The target is a cytotoxic translational repressor of a bacterial toxin-antitoxin stability system, and the binder is a 74-residue minibinder.

Target sequence: MLPENVQNLLIALKKDIEANGPIRGNWPNFSALSNNQYHCHLKKGHPSFVAIWEVMDKEIRLIEVIYAGTQEKAPY

Starting binder, the first baseline: DKEEILKKAEEVHKAAVKALEKAGGKKARKAINFLDDTLDFLEDLLDDSDSSTSEEDLISFVRTSLITLIELLL

Here is the predicted structure of the unmutated complex.
Amino acid sequence: MLPENVQNLLIALKKDIEANGPIRGNWPNFSALSNNQYHCHLKKGHPSFVAIWEVMDKEIRLIEVIYAGTQEKAPY
Amino acid sequence: DKEEILKKAEEVHKAAVKALEKAGGKKARKAINFLDDTLDFLEDLLDDSDSSTSEEDLISFVRTSLITLIELLL
């Protein structure tokens, strides 16, 4: 479903989060959606692609990507 | 220096692609595409100007991408 280039960027994002934590301001349009959910843009354009991740457990740094897809269909 | 970091990333990317093309195969092609897409992202990030991305964040991104690449090949 996702374009291959978006899938590759999502893989890179997941690794960056695992290595450095959920606050990834180096990714475009990074912002907190709530106290435990964050987003960034993976690809600008029409359509734009975004990712959302959620901190499931801060103590063990359990973080999951809960959405990756077009900005139009994002759950925010 | 962000431009120097990008130049080093391009050199590593070029060397890695050359080696992967020599090896061939489906995994090598996927790894090449991954490297191409992550380098394109880095170039776009630096071209956007107003990025607050630090040099250390860029280095960490490149390092993580290379480690991910190795994991994909295994």

Both the structures and the verdicts on binding below come from computed models of the complex, not from measurements.

Step 1 makes three edits to the binder: p.Phe34Trp + p.Thr64Ile + p.Glu71Asp. Phe34, on helix 2, rests against the target's Asn8, Ile11 and Ala12. Thr64 and Glu71, both on helix 3, meet the target's Lys15, Thr64 by simple contact and Glu71 through a salt bridge. In this model, the three edits together appear to leave the binder worse at binding the target, so the baseline stays. The model no longer settles on a reliable placement, so there are no new contacts to read. Asp71 keeps the negative charge but is shorter, which may weaken its hold on Lys15; the trio cannot show which edit matters.

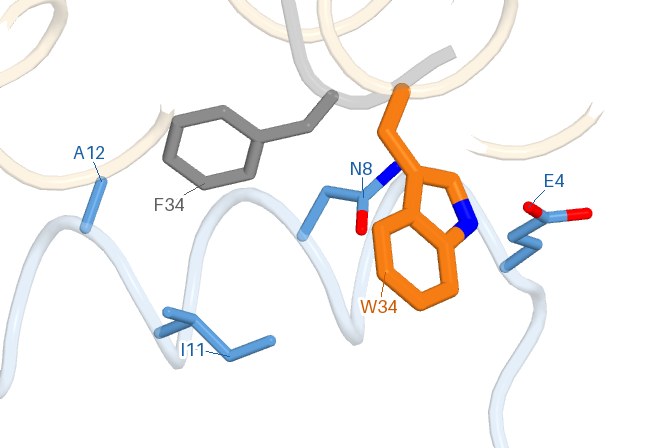
Close-up of p.Phe34Trp, with the old side chain gray, the new one orange and the target's Glu4, Asn8, Ile11 and Ala12 blue. These views use one predicted model apiece and draw its polar contacts as dashes; the text goes by what most predictions agree on, which may be fewer bonds.

Step 2 tries p.Thr64Ile alone. In the baseline, Thr64 touches only the target's Lys15. The p.Thr64Ile variant binds the target worse, probably, and the baseline is kept. Again the predicted placement is unreliable. The contacts do not explain this result, since isoleucine could also be expected to lie against the carbon chain of a lysine.

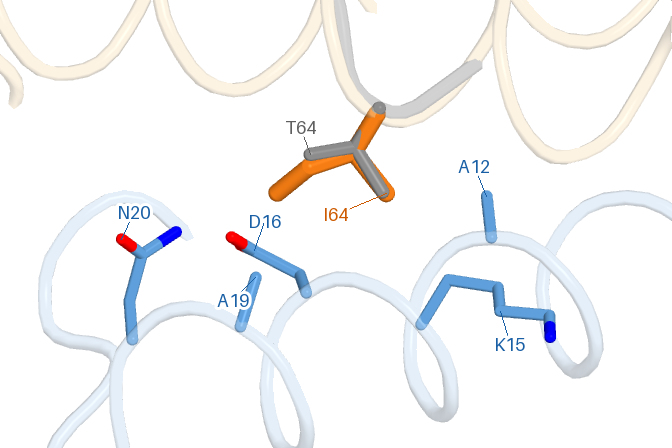
Close-up of p.Thr64Ile beside the target's Ala12, Lys15, Asp16, Ala19 and Asn20.

Step 3 combines p.Phe34Met + p.Asp37Glu + p.Phe61Leu. Phe34 covers the target's Asn8, Ile11 and Ala12. Asp37, also on helix 2, sits against Asn5 and Asn8 and hydrogen-bonds to Asn8. Phe61, on helix 3, lies on Trp27. If the binder is given these edits, it will likely bind the target worse, and none is carried forward. No dependable interface emerges. Two aromatic rings are lost at once, a plausible cost at a site that includes a tryptophan, but the edits are not separated.

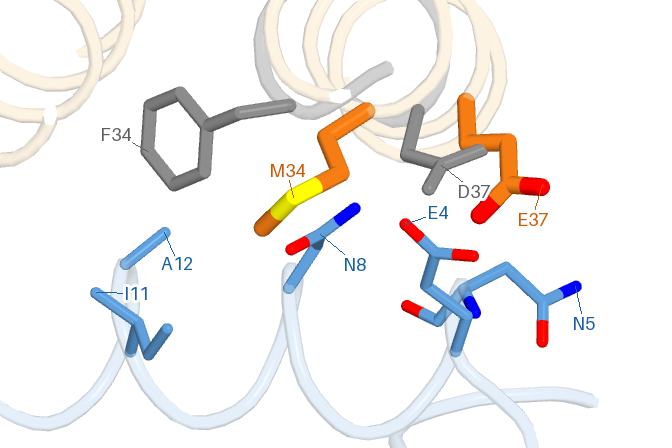
Close-up of p.Phe34Met and p.Asp37Glu near the target's Glu4, Asn5, Asn8, Ile11 and Ala12.

Step 4 pairs p.Phe41Ile + p.Glu71His. Phe41, on helix 2, fills a space lined by the target's Leu9, Trp27 and Pro28, while Glu71 holds its salt bridge to Lys15. The double variant: drop; it is predicted to bind the target worse. The model cannot place it with confidence. Histidine lacks glutamate's negative charge, so the attraction to Lys15 is probably lost, though Ile41 may be equally to blame.

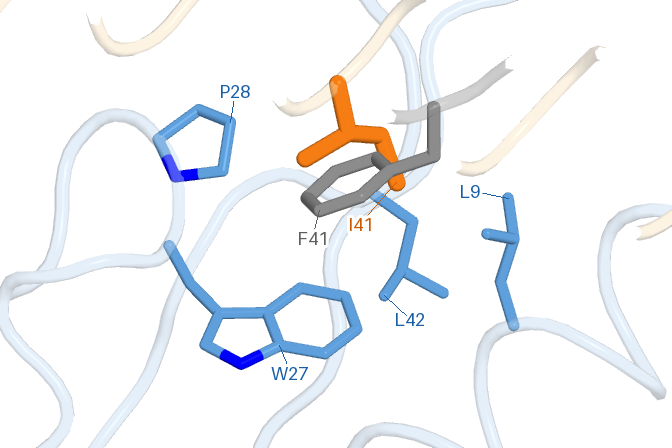
Close-up of p.Phe41Ile with the target's Leu9, Trp27, Pro28 and Leu42.

Step 5 is a single edit, p.Phe61Tyr, at the helix 3 residue that lies on the target's Trp27. If p.Phe61Tyr were made, binding of this binder to the target would probably be compromised, and Phe61 remains. The pose becomes uncertain. The ring is kept, so the added polar hydroxyl is the likely problem beside Trp27.

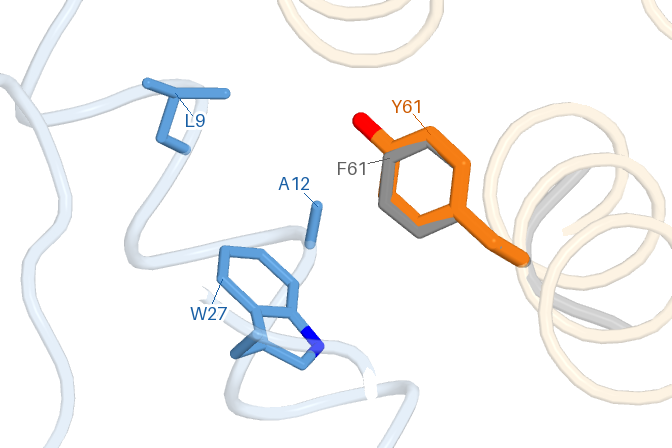
Close-up of p.Phe61Tyr facing the target's Leu9, Ala12 and Trp27.

Step 6 joins p.Asp57Ser + p.Thr64Gln, both on helix 3. Asp57 contacts the target's Asn26, and Thr64 contacts Lys15. The predicted effect of this pair on target engagement is a reduction relative to the baseline, which therefore stands. The model offers no trustworthy contacts for either new residue, and the old ones do not explain the drop.

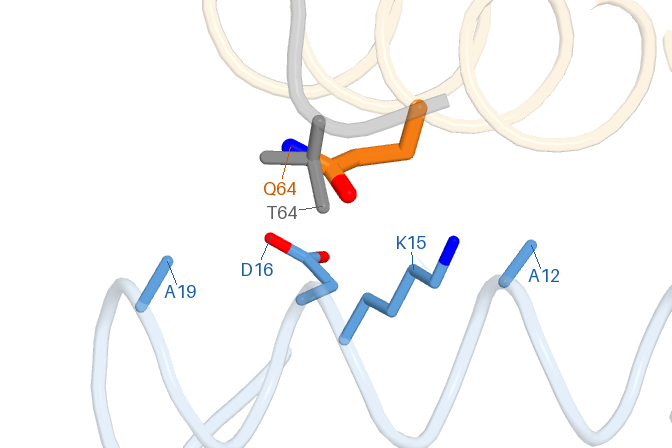
Close-up of p.Thr64Gln alongside the target's Ala12, Lys15, Asp16 and Ala19.

Step 7 makes p.Asn33Tyr + p.Phe41Trp on helix 2. Asn33 touches the target's Glu4 and hydrogen-bonds to it; Phe41 occupies its place among Leu9, Trp27 and Pro28. In this model, the pair appears to leave the binder worse at binding the target, and the baseline does not change. No clear binding arrangement survives. Both new side chains are larger than the old ones, so crowding is a reasonable guess, at one position or both.

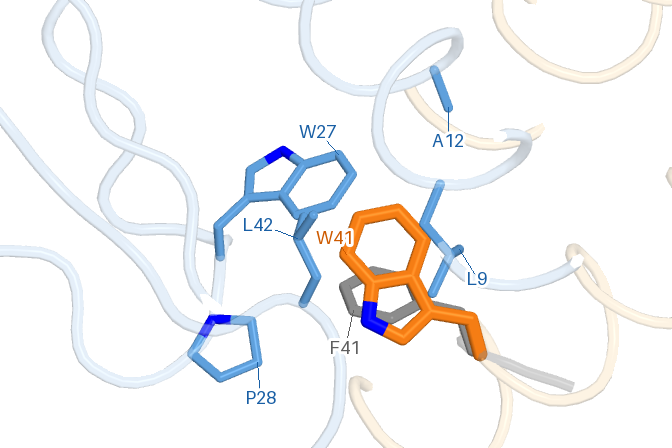
Close-up of p.Phe41Trp among the target's Leu9, Ala12, Trp27, Pro28 and Leu42.

Step 8 brings p.Phe34Tyr + p.Asp37Asn + p.Asp57Ala. The residues replaced are Phe34 on Asn8, Ile11 and Ala12; Asp37 on Asn5 and Asn8, with its hydrogen bond to Asn8; and Asp57 on Asn26. The triple variant binds the target worse, probably, and is set aside. Its pose is not resolved. Tyrosine puts a polar group near the nonpolar Ile11 and Ala12, which may hurt, but the other two edits are just as open to suspicion.

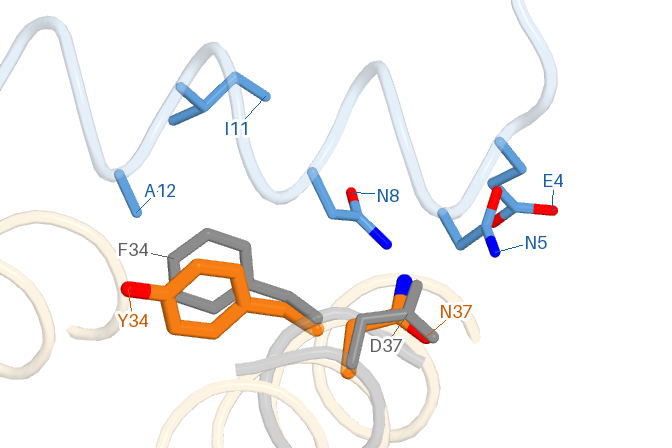
Close-up of p.Phe34Tyr and p.Asp37Asn with the target's Glu4, Asn5, Asn8, Ile11 and Ala12.

Step 9 tests p.Phe34Ile + p.Phe41Ala + p.Thr64Ile. Phe34 and Phe41 are the two helix 2 rings described above, and Thr64 is the helix 3 neighbor of Lys15. If the binder is given all three, it will likely bind the target worse; the baseline holds. The model finds no firm placement. Alanine is far smaller than phenylalanine, so position 41 probably leaves Leu9, Trp27 and Pro28 poorly covered.

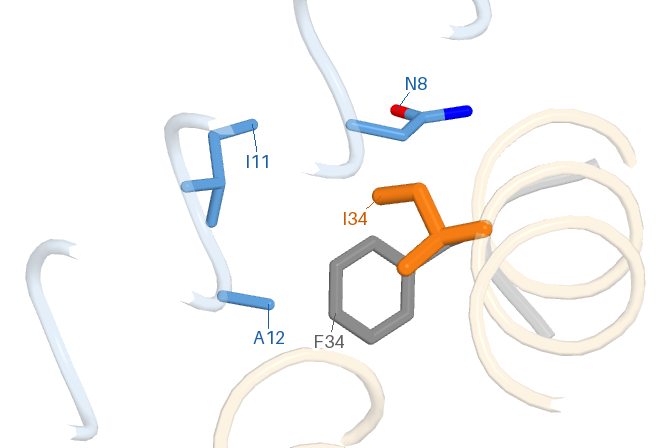
Close-up of p.Phe34Ile against the target's Asn8, Ile11 and Ala12.

Step 10 changes helix 2 in three places: p.Phe34Ala + p.Thr38Tyr + p.Leu45Val. Phe34 has its usual contacts, while Thr38 only grazes the target's Ala12 and Leu45 only grazes Asn26. The triple variant: no gain, no loss, by prediction, so the baseline is retained. Here the pose is readable, and it shifts. Ala34 scarcely reaches Asn8, but Tyr38 now covers Leu9 and Val45 meets Pro28. Phe41 adds Leu42 and Lys43, and Ser60 hydrogen-bonds to Asn26, while Asn33 and Asp37 lose their hydrogen bonds to Glu4 and Asn8. The gains and losses may roughly cancel.

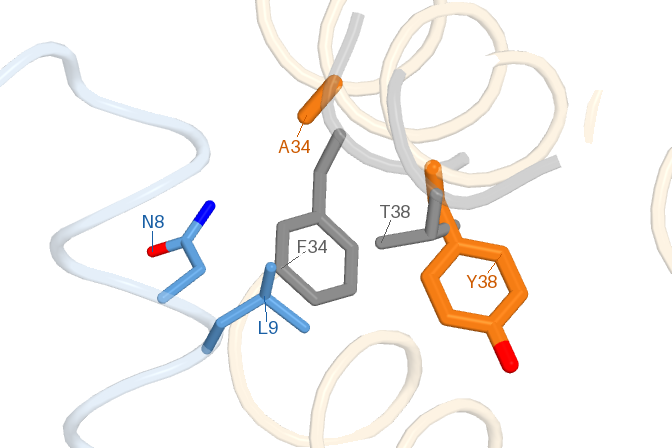
Close-up of p.Phe34Ala and p.Thr38Tyr with the target's Asn8 and Leu9, the old binder laid onto the new pose.

Step 11 isolates position 34 with p.Phe34Glu, replacing the ring that covers Asn8, Ile11 and Ala12. If p.Phe34Glu were made, binding of this binder to the target would probably be compromised, and Phe34 stays. The predicted interface loses its definition. A negative charge is a likely misfit beside nonpolar Ile11 and Ala12.

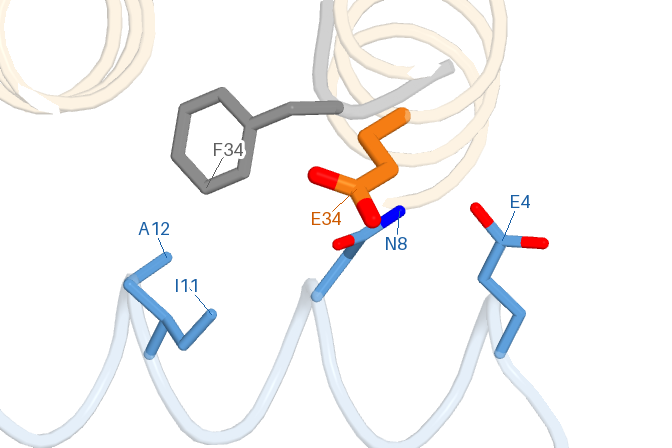
Close-up of p.Phe34Glu near the target's Glu4, Asn8, Ile11 and Ala12.

Step 12 pairs p.Asp37Ser + p.Thr64Ile. Asp37 touches Asn5 and Asn8 and hydrogen-bonds to Asn8; Thr64 touches Lys15. The predicted effect on target engagement is an improvement relative to the baseline, and both edits are carried forward. Ser37 keeps all of Asp37's contacts, probably because it is small and still polar. Ile64 meets Asp16 as well as Lys15. Asn33 gains a hydrogen bond from its backbone to Asn8, and Leu45 reaches Pro28, while Ser60 loses its hydrogen bond to Asn20. Ile64 fared worse alone, so the gain may depend on the pairing; Ser37 alone is untested.

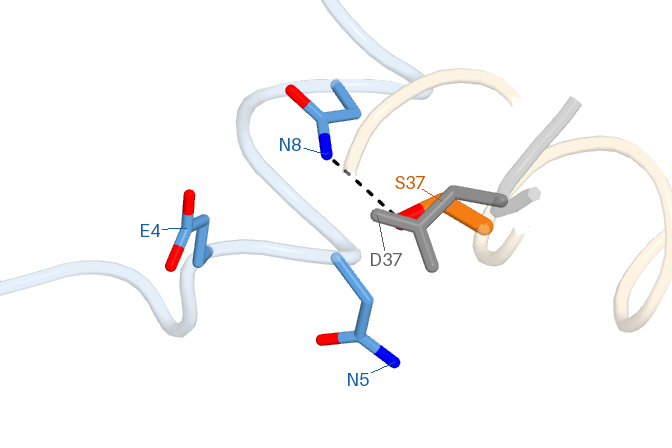
Close-up of p.Asp37Ser with the target's Glu4, Asn5 and Asn8.

Step 13 applies p.Ser37Asn + p.Phe41Tyr + p.Asp48Ile to the new baseline. Ser37 holds Asn5 and Asn8, Phe41 now touches Leu42 besides Leu9, Trp27 and Pro28, and Asp48, in a loop, forms a salt bridge with the target's Lys44. In this model, the trio appears to leave the binder far worse at binding the target, and the baseline stands. No reliable contacts remain. Isoleucine cannot replace the charge that pairs with Lys44, a likely part of the loss, though not a proven one.

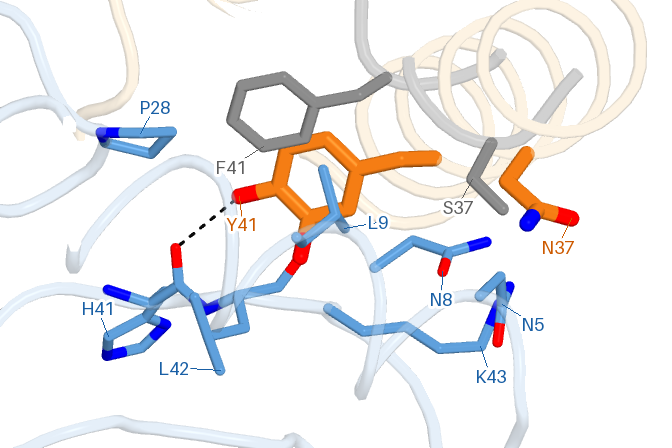
Close-up of p.Ser37Asn and p.Phe41Tyr with the target's Asn5, Asn8, Leu9, Pro28, His41, Leu42 and Lys43.

Step 14 sets p.Phe34Tyr + p.Phe41Tyr + p.Glu71Gly. In the baseline, Phe34 lies on Asn8 and Ala12, Phe41 on Leu9, Trp27, Pro28 and Leu42, and Glu71 pairs with Lys15. The triple variant binds the target far worse, probably, and is not kept. The model gives it no settled pose. Glycine has no side chain to meet Lys15, and both tyrosines add polarity to largely nonpolar surroundings; the shares cannot be divided.

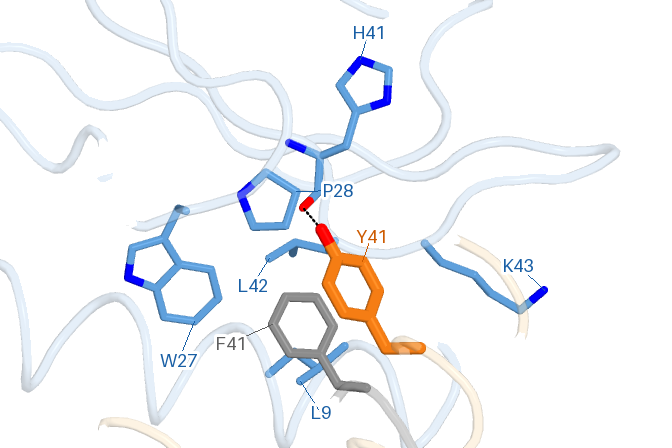
Close-up of p.Phe41Tyr with the target's Leu9, Trp27, Pro28, His41, Leu42 and Lys43.

Step 15 is p.Thr38Met alone. Thr38, on helix 2, makes only marginal contact with the target's Leu9. If the binder is given p.Thr38Met, it will likely bind the target much better, and Met38 joins the baseline. It now lies against Ala12, and Ile64 shifts its contact from Lys15 to Ala12. A longer, nonpolar side chain probably suits this nonpolar spot, and as a single edit it earns the credit.

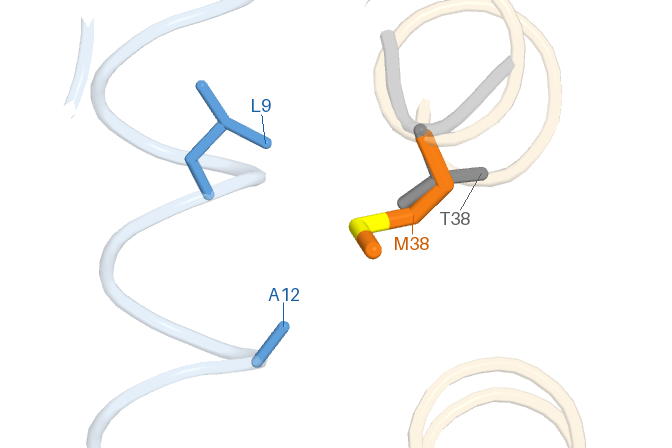
Close-up of p.Thr38Met with the target's Leu9 and Ala12.

Step 16 combines p.Phe34Trp + p.Ser60Arg. Phe34 touches Asn8 and Ala12, and Ser60, on helix 3, hydrogen-bonds to the target's Asn26. The double variant: drop; it is predicted to bind the target far worse. The contacts can be read this time. Trp34 covers Asn8, Ile11 and Ala12, and Met38 adds Asn8 and Leu9, yet Arg60 comes close to the target's Arg24. Repulsion between those like charges is a likely cause, though Trp34 is not cleared.

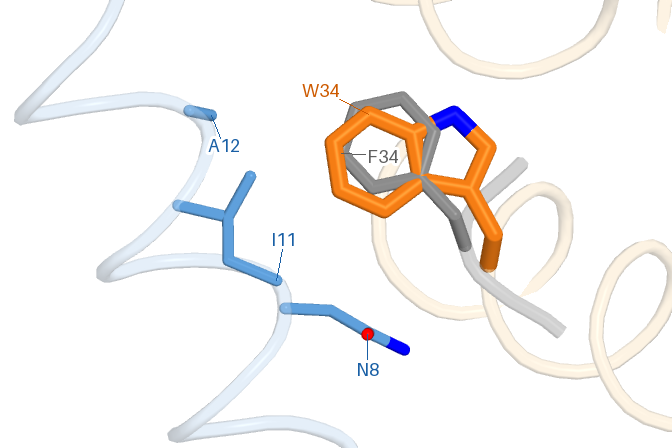
Close-up of p.Phe34Trp with the target's Asn8, Ile11 and Ala12.

Step 17 makes p.Ser37Asn + p.Ile64Pro + p.Glu71Val. Ser37 bonds to Asn8 and touches Asn5, Ile64 touches Ala12 and Asp16, and Glu71 pairs with Lys15. If these edits were made, binding of this binder to the target would probably be severely compromised, so the baseline remains. The pose is lost. Proline tends to disrupt helices, and position 64 lies on one, so it is a strong suspect among the three.

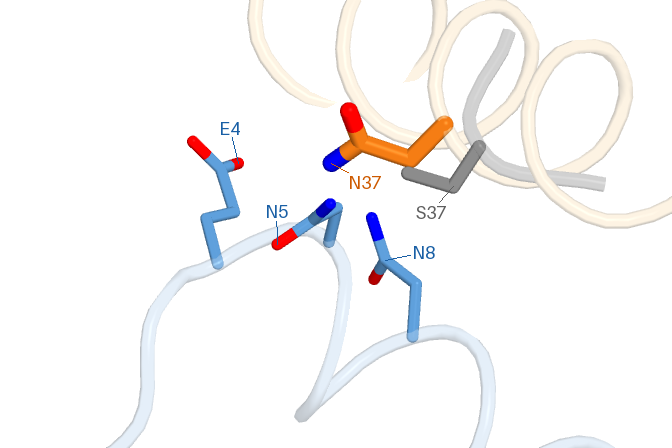
Close-up of p.Ser37Asn with the target's Glu4, Asn5 and Asn8.

Step 18 tries p.Phe34His + p.Phe61Ala + p.Glu71Arg. Phe34 meets Asn8 and Ala12, Phe61 meets Asn26 and Trp27, and Glu71 pairs with Lys15. The predicted effect on target engagement is a large reduction relative to the baseline, which is unchanged. No interface can be read with confidence. Arg71 would set positive against positive at Lys15, a probable penalty on top of two lost phenylalanines.

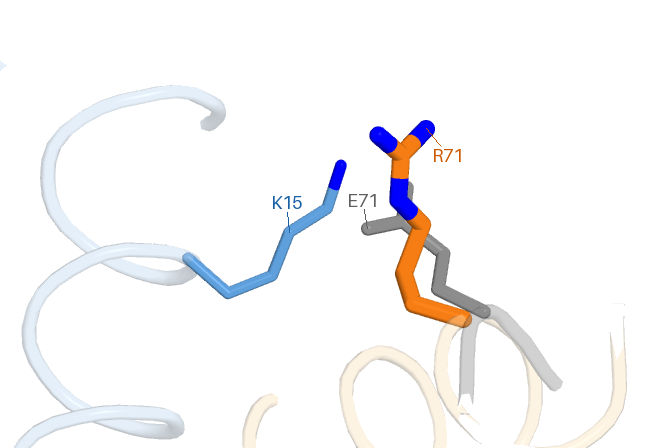
Close-up of p.Glu71Arg facing the target's Lys15.

Step 19 joins p.Ala15Arg + p.Ser54Thr + p.Thr68Val. Ala15, on helix 1, and Ser54, in a loop, have no steady contact with the target, while Thr68, on helix 3, lightly touches Ile11, Ala12 and Lys15. In this model, the three edits appear to leave the binder better at binding the target, and all are carried forward. Arg15 and Thr54 still make no steady contact. Val68 sits firmly on Ile11 and Lys15, and Ile64 regains Lys15. Valine's nonpolar side chain probably suits Ile11, but the other two edits may also contribute.

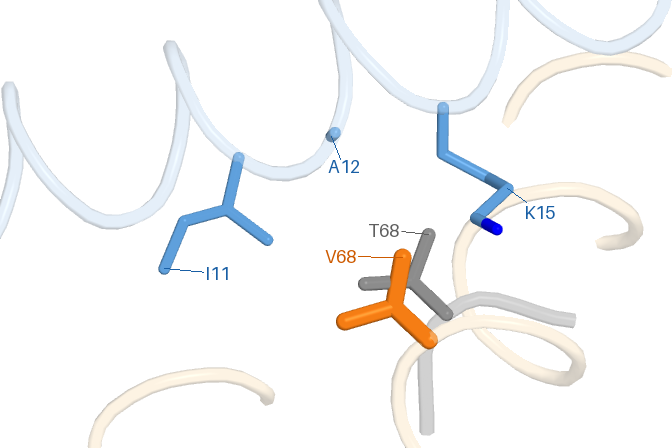
Close-up of p.Thr68Val with the target's Ile11, Ala12 and Lys15.

The overall best design is the baseline left by step 19, predicted to bind far better than the starting binder: DKEEILKKAEEVHKRAVKALEKAGGKKARKAINFLDSMLDFLEDLLDDSDSSTTEEDLISFVRISLIVLIELLL

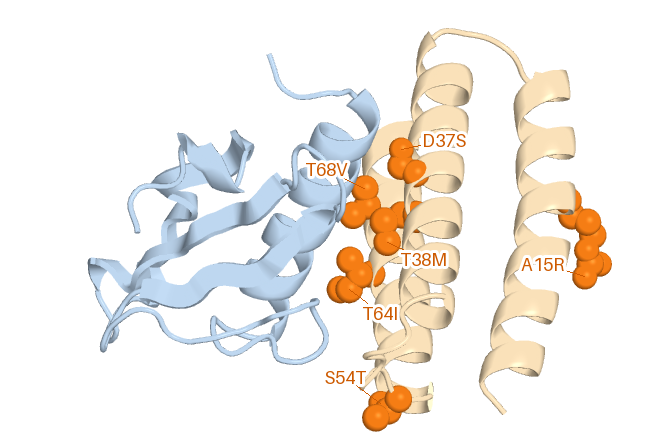
The whole final complex, with the target pale blue, the binder pale orange and the side chains that differ from the start shown as orange spheres.

For this target, the predictions favor a nonpolar center with polar and charged contacts around it. Phenylalanine is the safest choice at 34, 41 and 61, covering Asn8 and Ala12, then Leu9, Trp27 and Pro28, then Asn26 and Trp27. No replacement there improves on it, although only p.Phe34Glu and p.Phe61Tyr are tested alone. Position 38 favors methionine, the clearest single gain. Isoleucine at 64 and valine at 68 extend the nonpolar surface, but Ile64 helps only alongside Ser37, and Val68 is never tested alone.

Around that center, keep Asn33 near Glu4 and a small polar serine at 37 for Asn5 and Asn8. Keep Asp48 for Lys44 and Glu71 for Lys15; every variant that replaces either acid is predicted to be worse, always in company with other edits. The predictions also advise against a negative charge at 34, an added hydroxyl at 61 and, with less certainty, arginine at 60 near Arg24 or at 71 near Lys15, and proline within helix 3.